Side-chain preferences of a nanobody against bacterial GDP-mannose pyrophosphatase

An arginine stands out among the acidic and nonpolar residues of one helix in bacterial GDP-mannose pyrophosphatase, and all three CDR loops of the starting nanobody reach it. Neighbouring strands and loops complete the site. All structures and binding outcomes here are computed predictions, not experimental measurements.

Target sequence: MQNSDGHGDTVVLGAGRFIQLVRHGRWEWAERINASGAAALVPITDEGAIILIEQTRPPLGGPVIELPAGLVGDIPGQEDEDMALAAGRELVEETGYEAREVTFLARGPSSPGLSSECLALFLATGLRRVGPGGGVEHEDITVHEIALSEVDGWLRARAGAGVHIDVKVYAGLYFARQHLDAGGS

Starting nanobody: EVQLVESGGGLVQPGGSLTLSCAASGFTFSISPMAWYRQAPGKKRELVAGILLPRLKKYADSVKGRFTISRDNAKNSVYLQMNSLRAEDTAVYYCAASIKDPESPPIYRYWGQGTLVTVSS

Each variant is made from the best design so far, called the incumbent, and compared with it. Mutations are always in the binder.

K58S shortens a CDR2 lysine that lies against target E81 and L85, forms salt bridges with E81 and E101, and hydrogen-bonds to the V102 backbone. In our computational screen, it is predicted to weaken binding. The variant has no reliable pose, but serine is plausibly too small to cover E81 and L85.

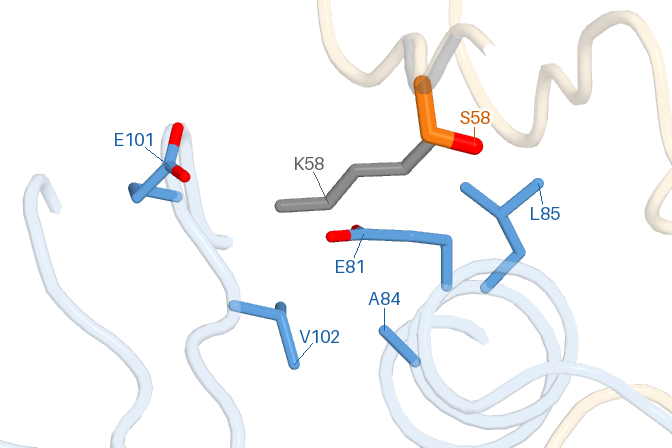
K58S laid onto the earlier pose, with the old side chain gray, the new one orange, and target E81, L85, E101 and V102 blue. The close-ups each come from a single predicted structure, whose polar contacts are dashed; the discussion ignores those that don't recur across predictions.

R55K and E103D come as a pair. In CDR2, R55 forms a salt bridge with target E98, rests against R100 and R128, and hydrogen-bonds to the G126 backbone; in CDR3, the E103 backbone bonds to target R17. Our model estimates that the pair diminishes binding. The new placement is uncertain. Both charges are conserved, suggesting that shape or reach matters at one position or both.

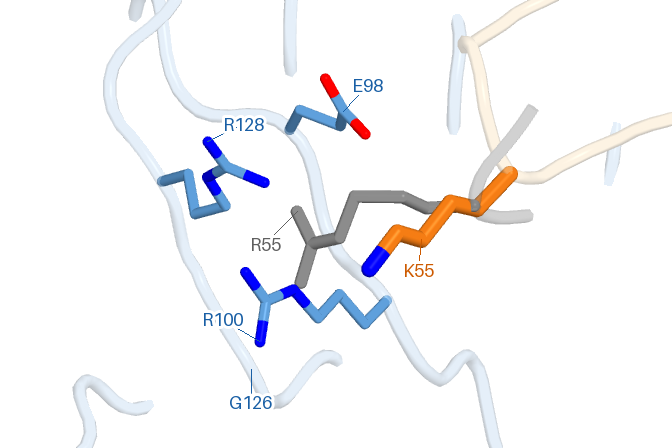
R55K beside target E98, R100, G126 and R128.

I51V trims a CDR2 residue that only grazes target L85. When evaluated, it is predicted to hurt binding. No dependable pose emerges, and such a marginal contact does not explain the loss.

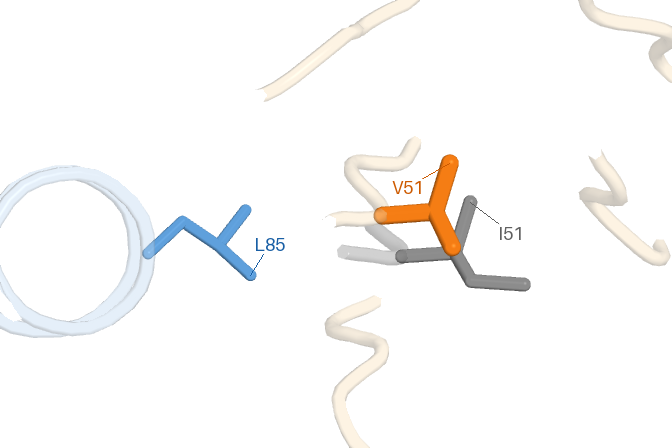
I51V near target L85.

I51F puts an aromatic ring at the same position, at the edge of target L85. The computed binding call is a loss, again without a settled pose. Since both smaller and larger residues fare worse, isoleucine may help to support the shape of CDR2.

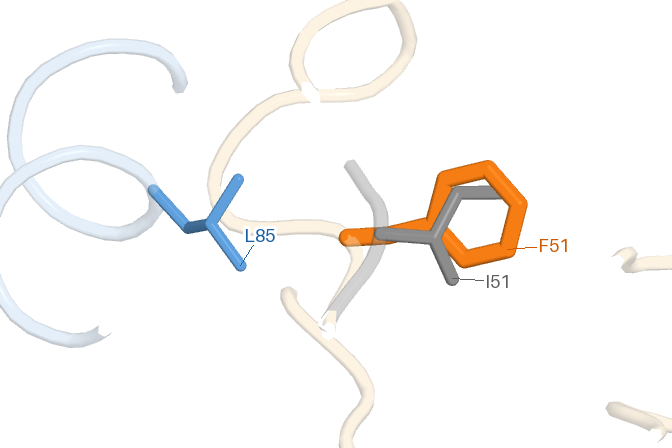
I51F laid onto the earlier pose, near target L85.

P106A replaces a CDR3 proline that sits against target A35 and L71. For this variant, we expect binding to be much stronger than the incumbent's. Alanine touches target L71 and V72, while binder K58 loses its salt bridge to E81. Removing the ring may let the loop settle better where binder I107 pairs with the target backbone. P106A is carried forward.

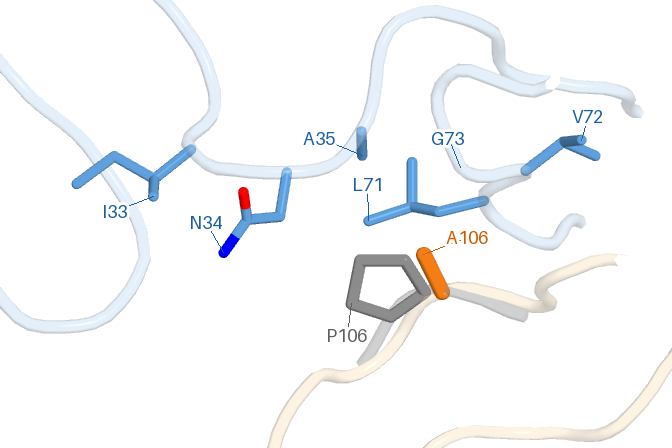
P106A among target A35, L71, V72 and G73.

Y108E changes a CDR3 tyrosine that lies over target N34 and G73 and hydrogen-bonds to the N34 backbone. In our screen, it is predicted to weaken binding greatly. Glutamate scarcely reaches either residue, and binder L56 loses contact with target E101. The likely costs are the missing ring and hydrogen bond, and an acid near target D74.

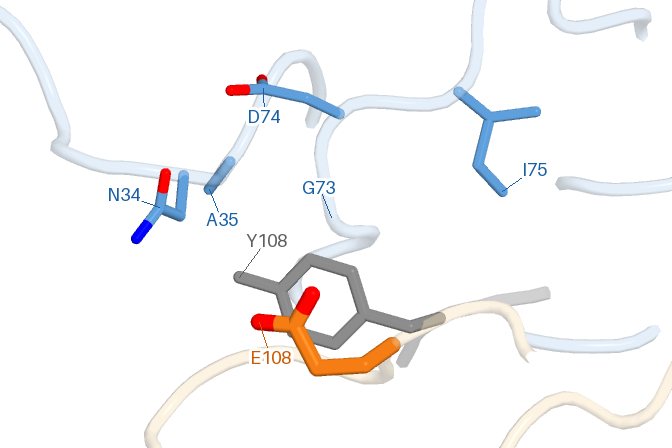
Y108E beside target N34, G73 and D74.

I51R and L52K add two positive charges to CDR2, where I51 skims target L85 and L52 covers target G88 and R89. Our model estimates that they sharply diminish binding. The complex cannot be placed reliably. Lysine may be repelled by R89, or arginine may disturb the loop, but the pair does not separate these effects.

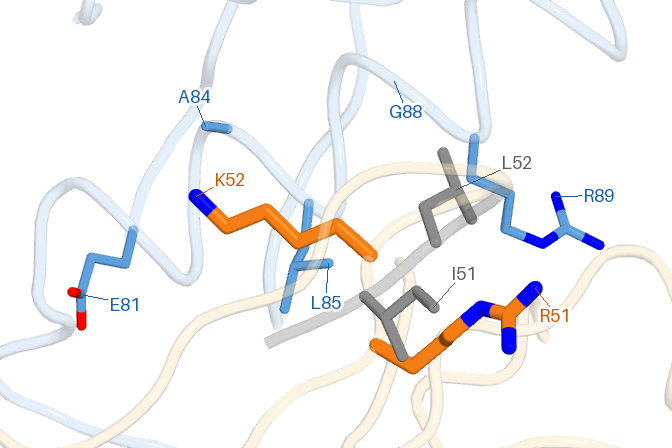
I51R and L52K facing target E81, L85, G88 and R89.

L56Q alters a CDR2 leucine touching target L85, E101 and V102. With it, K100Y replaces a CDR3 lysine that runs along target R89 and forms salt bridges with E90 and E93. On evaluation, the pair is predicted to hurt binding badly. No trustworthy pose results. Making a nonpolar contact polar and removing a paired charge could each contribute.

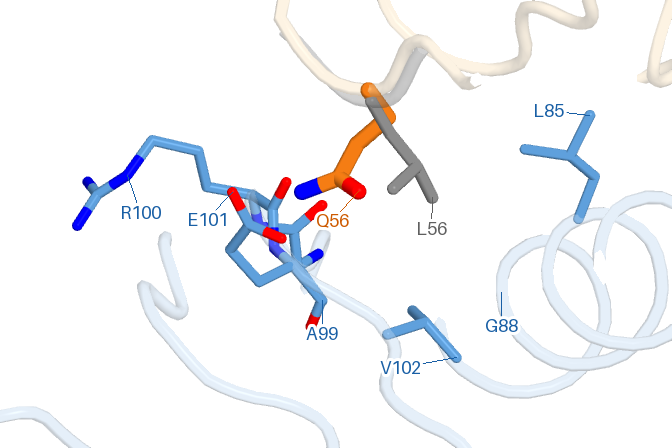
L56Q laid onto the earlier pose, near target L85, E101 and V102.

L53T changes a CDR2 leucine resting on target E98. The computed binding call is a gain. Threonine keeps that contact and adds a hydrogen bond to E98, and binder K58 regains its salt bridge with target E81. A small hydroxyl-bearing residue probably suits the carboxylate better than leucine does. L53T joins P106A in the incumbent.

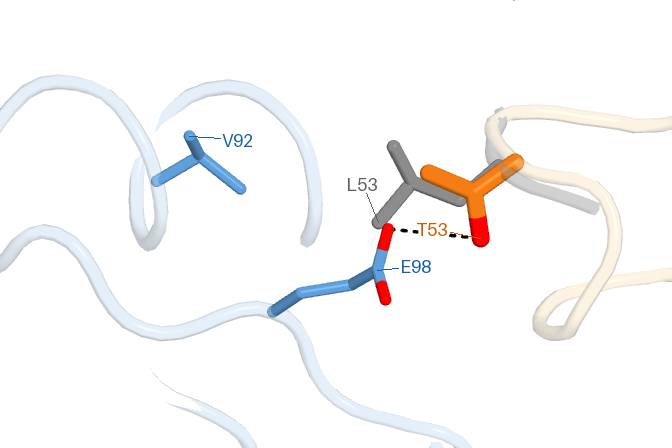
L53T beside target V92 and E98.

I31E and P33Y both fall in CDR1, where I31 brushes target R89 and P33 sits against target L85 and R89. We expect binding to be far weaker than the incumbent's. The new contacts cannot be read with confidence. Tyrosine may crowd the helix or reshape the loop, although the glutamate may share responsibility.

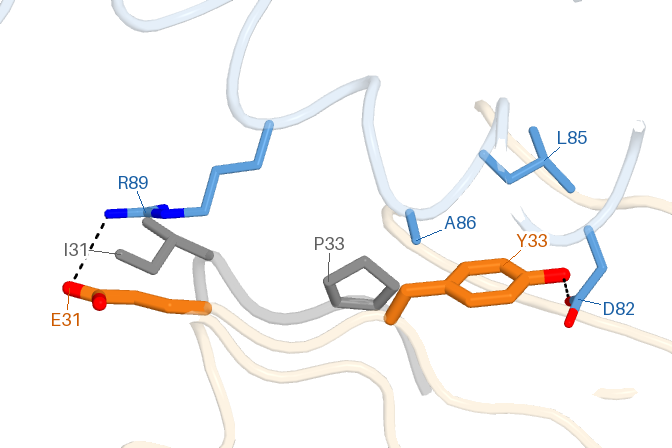
I31E and P33Y facing target D82, L85, A86 and R89.

S98L and P105S alter CDR3, where S98 has no consistent target contact and P105 touches target F18 and L71. In our screen, the pair is predicted to strengthen binding. Binder L98 now meets target D82, while S105 only skims L71. Binder S104 picks up target F18, K100 adds packing against target E90, and the R109 backbone bonds to target D74, although T53 loses its hydrogen bond. Leucine may fill a gap while serine relaxes the loop. Both mutations are carried forward.

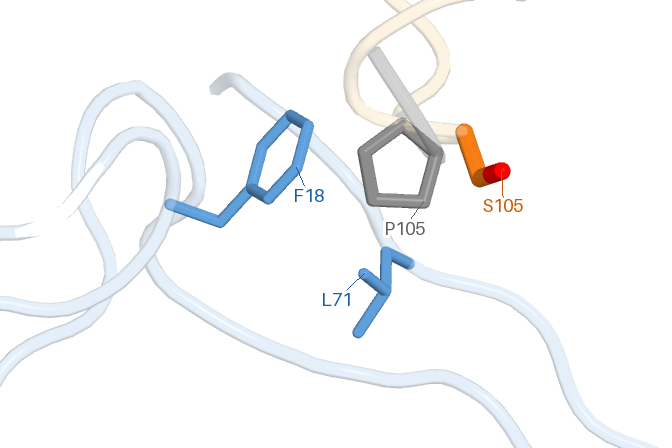
P105S near target F18 and L71.

L98D swaps the new leucine, which rests against target D82, for an acid. Our model estimates that this greatly diminishes binding. Aspartate makes only glancing contact with target I75 and R89. Binder I31 gains contact with R89, but the recently added K100 packing and R109 hydrogen bond disappear. Lost nonpolar bulk and repulsion from D82 are both plausible causes.

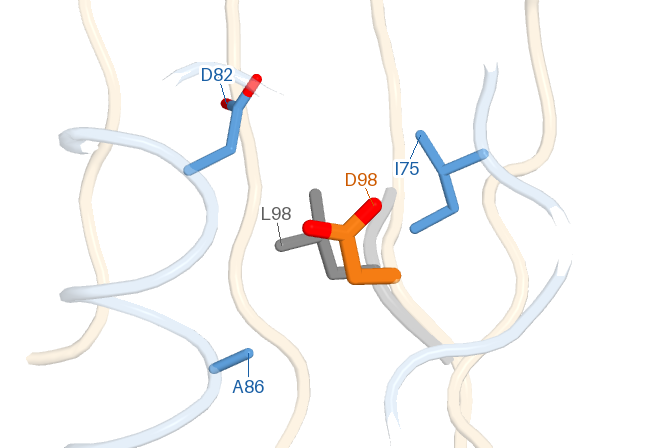
L98D near target I75, D82 and A86.

I107V and Y108Q change adjacent CDR3 residues. I107 pairs backbone to backbone with target L71 and G73 and touches A86 and E90, while Y108 covers target N34 and G73. When evaluated, the pair is predicted to hurt binding. Both positions keep their hydrogen bonds, but valine loses E90 and glutamine lacks the ring's packing, suggesting that covered surface matters here. Binder S104 also leaves target F18, and R109 loses its backbone bond to target D74.

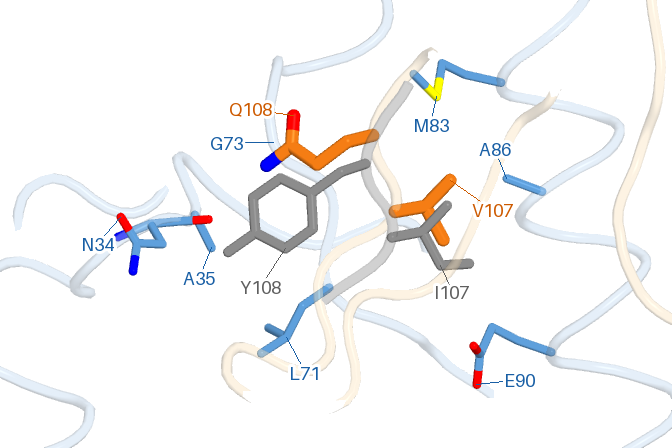
I107V and Y108Q among target N34, L71, G73, A86 and E90.

L56I moves the branch point of the CDR2 side chain that touches target L85, E101 and V102. The computed binding call is a large loss. Isoleucine instead meets target E98, A99 and R100, and binder K58 loses its packing against E81 and its bond to the V102 backbone. Branching next to the backbone appears to displace this part of the loop.

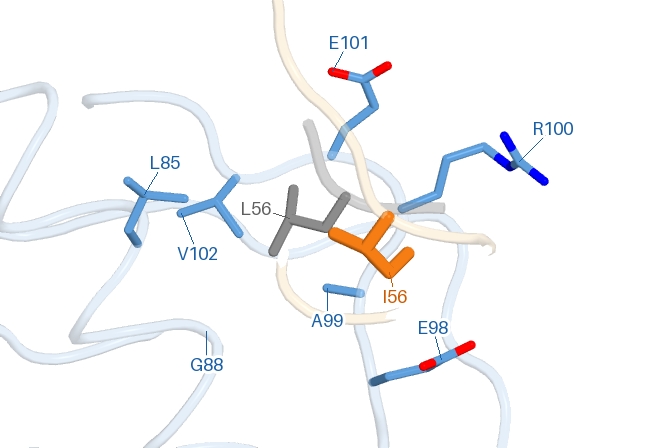
L56I beside target L85 and the strand from E98 to V102.

K58I removes the lysine that lies along target E81 and L85, pairs with the E81 charge and bonds to the V102 backbone. We expect binding to be on par with the incumbent's. Isoleucine keeps the packing without either polar interaction, and binder S104 gains contact with target N34. Together with the earlier K58S, this suggests that bulk matters more than charge here. The incumbent keeps K58.

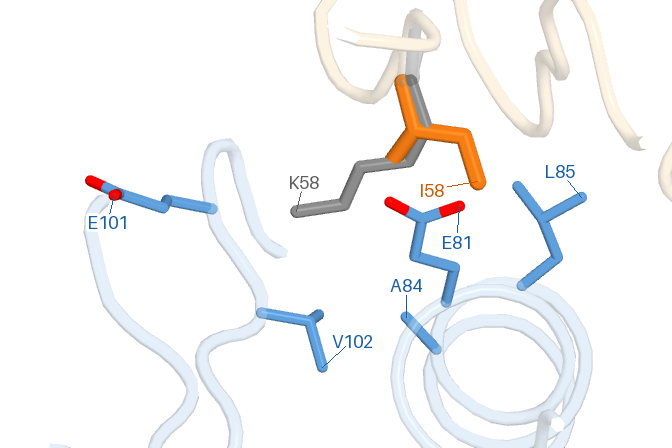
K58I beside target E81, L85, E101 and V102.

L98I substitutes an isomer for the CDR3 leucine against target D82. In our screen, it is predicted to weaken binding. Isoleucine leaves D82 and only grazes target A86, and new contacts from binder I31 and S104 do not compensate. Leucine's more distant branch probably reaches the helix better.

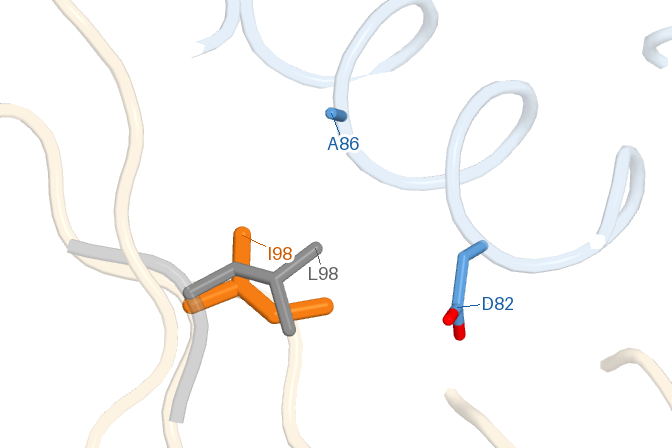
L98I near target D82 and A86.

L52W enlarges the CDR2 residue covering target G88 and R89. Our model estimates that it diminishes binding. Yet tryptophan keeps both contacts, reaches target V92 and hydrogen-bonds to the G88 backbone, while binder I31 and T53 gain hydrogen bonds. The contacts do not explain this result.

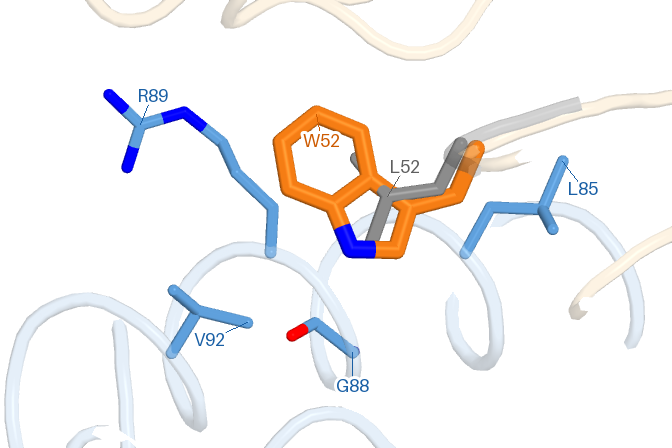
L52W against target L85, G88, R89 and V92.

L98V shortens the leucine that meets target D82. On evaluation, it is predicted to hurt binding severely. Valine hardly reaches target D82 or A86, and binder K100 loses its packing against target E90, although the I31 backbone gains a bond to target R89. As with aspartate and isoleucine, the likely shortfall is nonpolar reach.

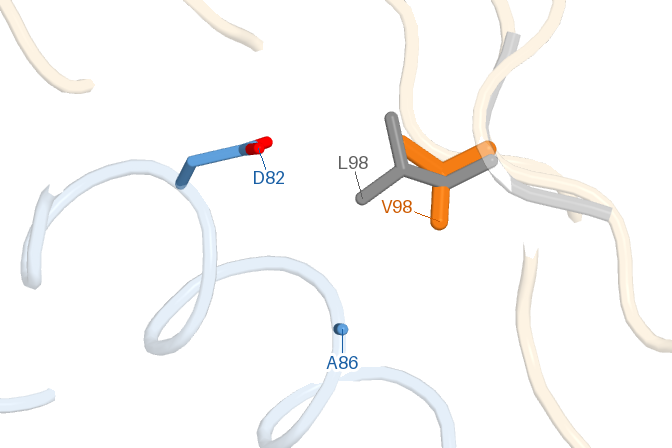
L98V near target D82 and A86.

The best design carries L53T, S98L, P105S and P106A. It is predicted to bind far better than the start, and its interface is modelled with confidence.

Final sequence: EVQLVESGGGLVQPGGSLTLSCAASGFTFSISPMAWYRQAPGKKRELVAGILTPRLKKYADSVKGRFTISRDNAKNSVYLQMNSLRAEDTAVYYCAALIKDPESSAIYRYWGQGTLVTVSS

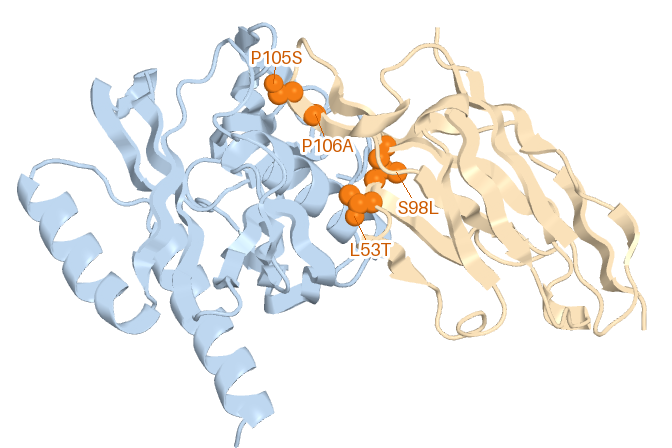
The whole final complex, with the target pale blue, the binder pale orange and the side chains that differ from the start as orange spheres.

Along the target helix from E81 to E93, the predictions favor closely fitted nonpolar side chains: proline at binder position 33, leucine at 52, 56 and 98, and a substantial side chain, lysine or isoleucine, at 58. Around these, binder R55, K100 and R109 pair with target acids, and threonine is preferred to leucine at 53, facing target E98. Support for P33, R55 and K100 comes only from paired mutations, and for R109 only from its contacts. Near target L71 and G73, the predictions favor alanine over proline at binder position 106, backbone pairing through I107, and tyrosine at 108.

They disfavor acids at binder positions 98 and 108, branching next to the backbone at 56 and 98, serine at 58, tryptophan at 52, and the tested replacements of I51. On this surface, predicted binding appears to follow side-chain shape and reach more closely than the addition of contacts.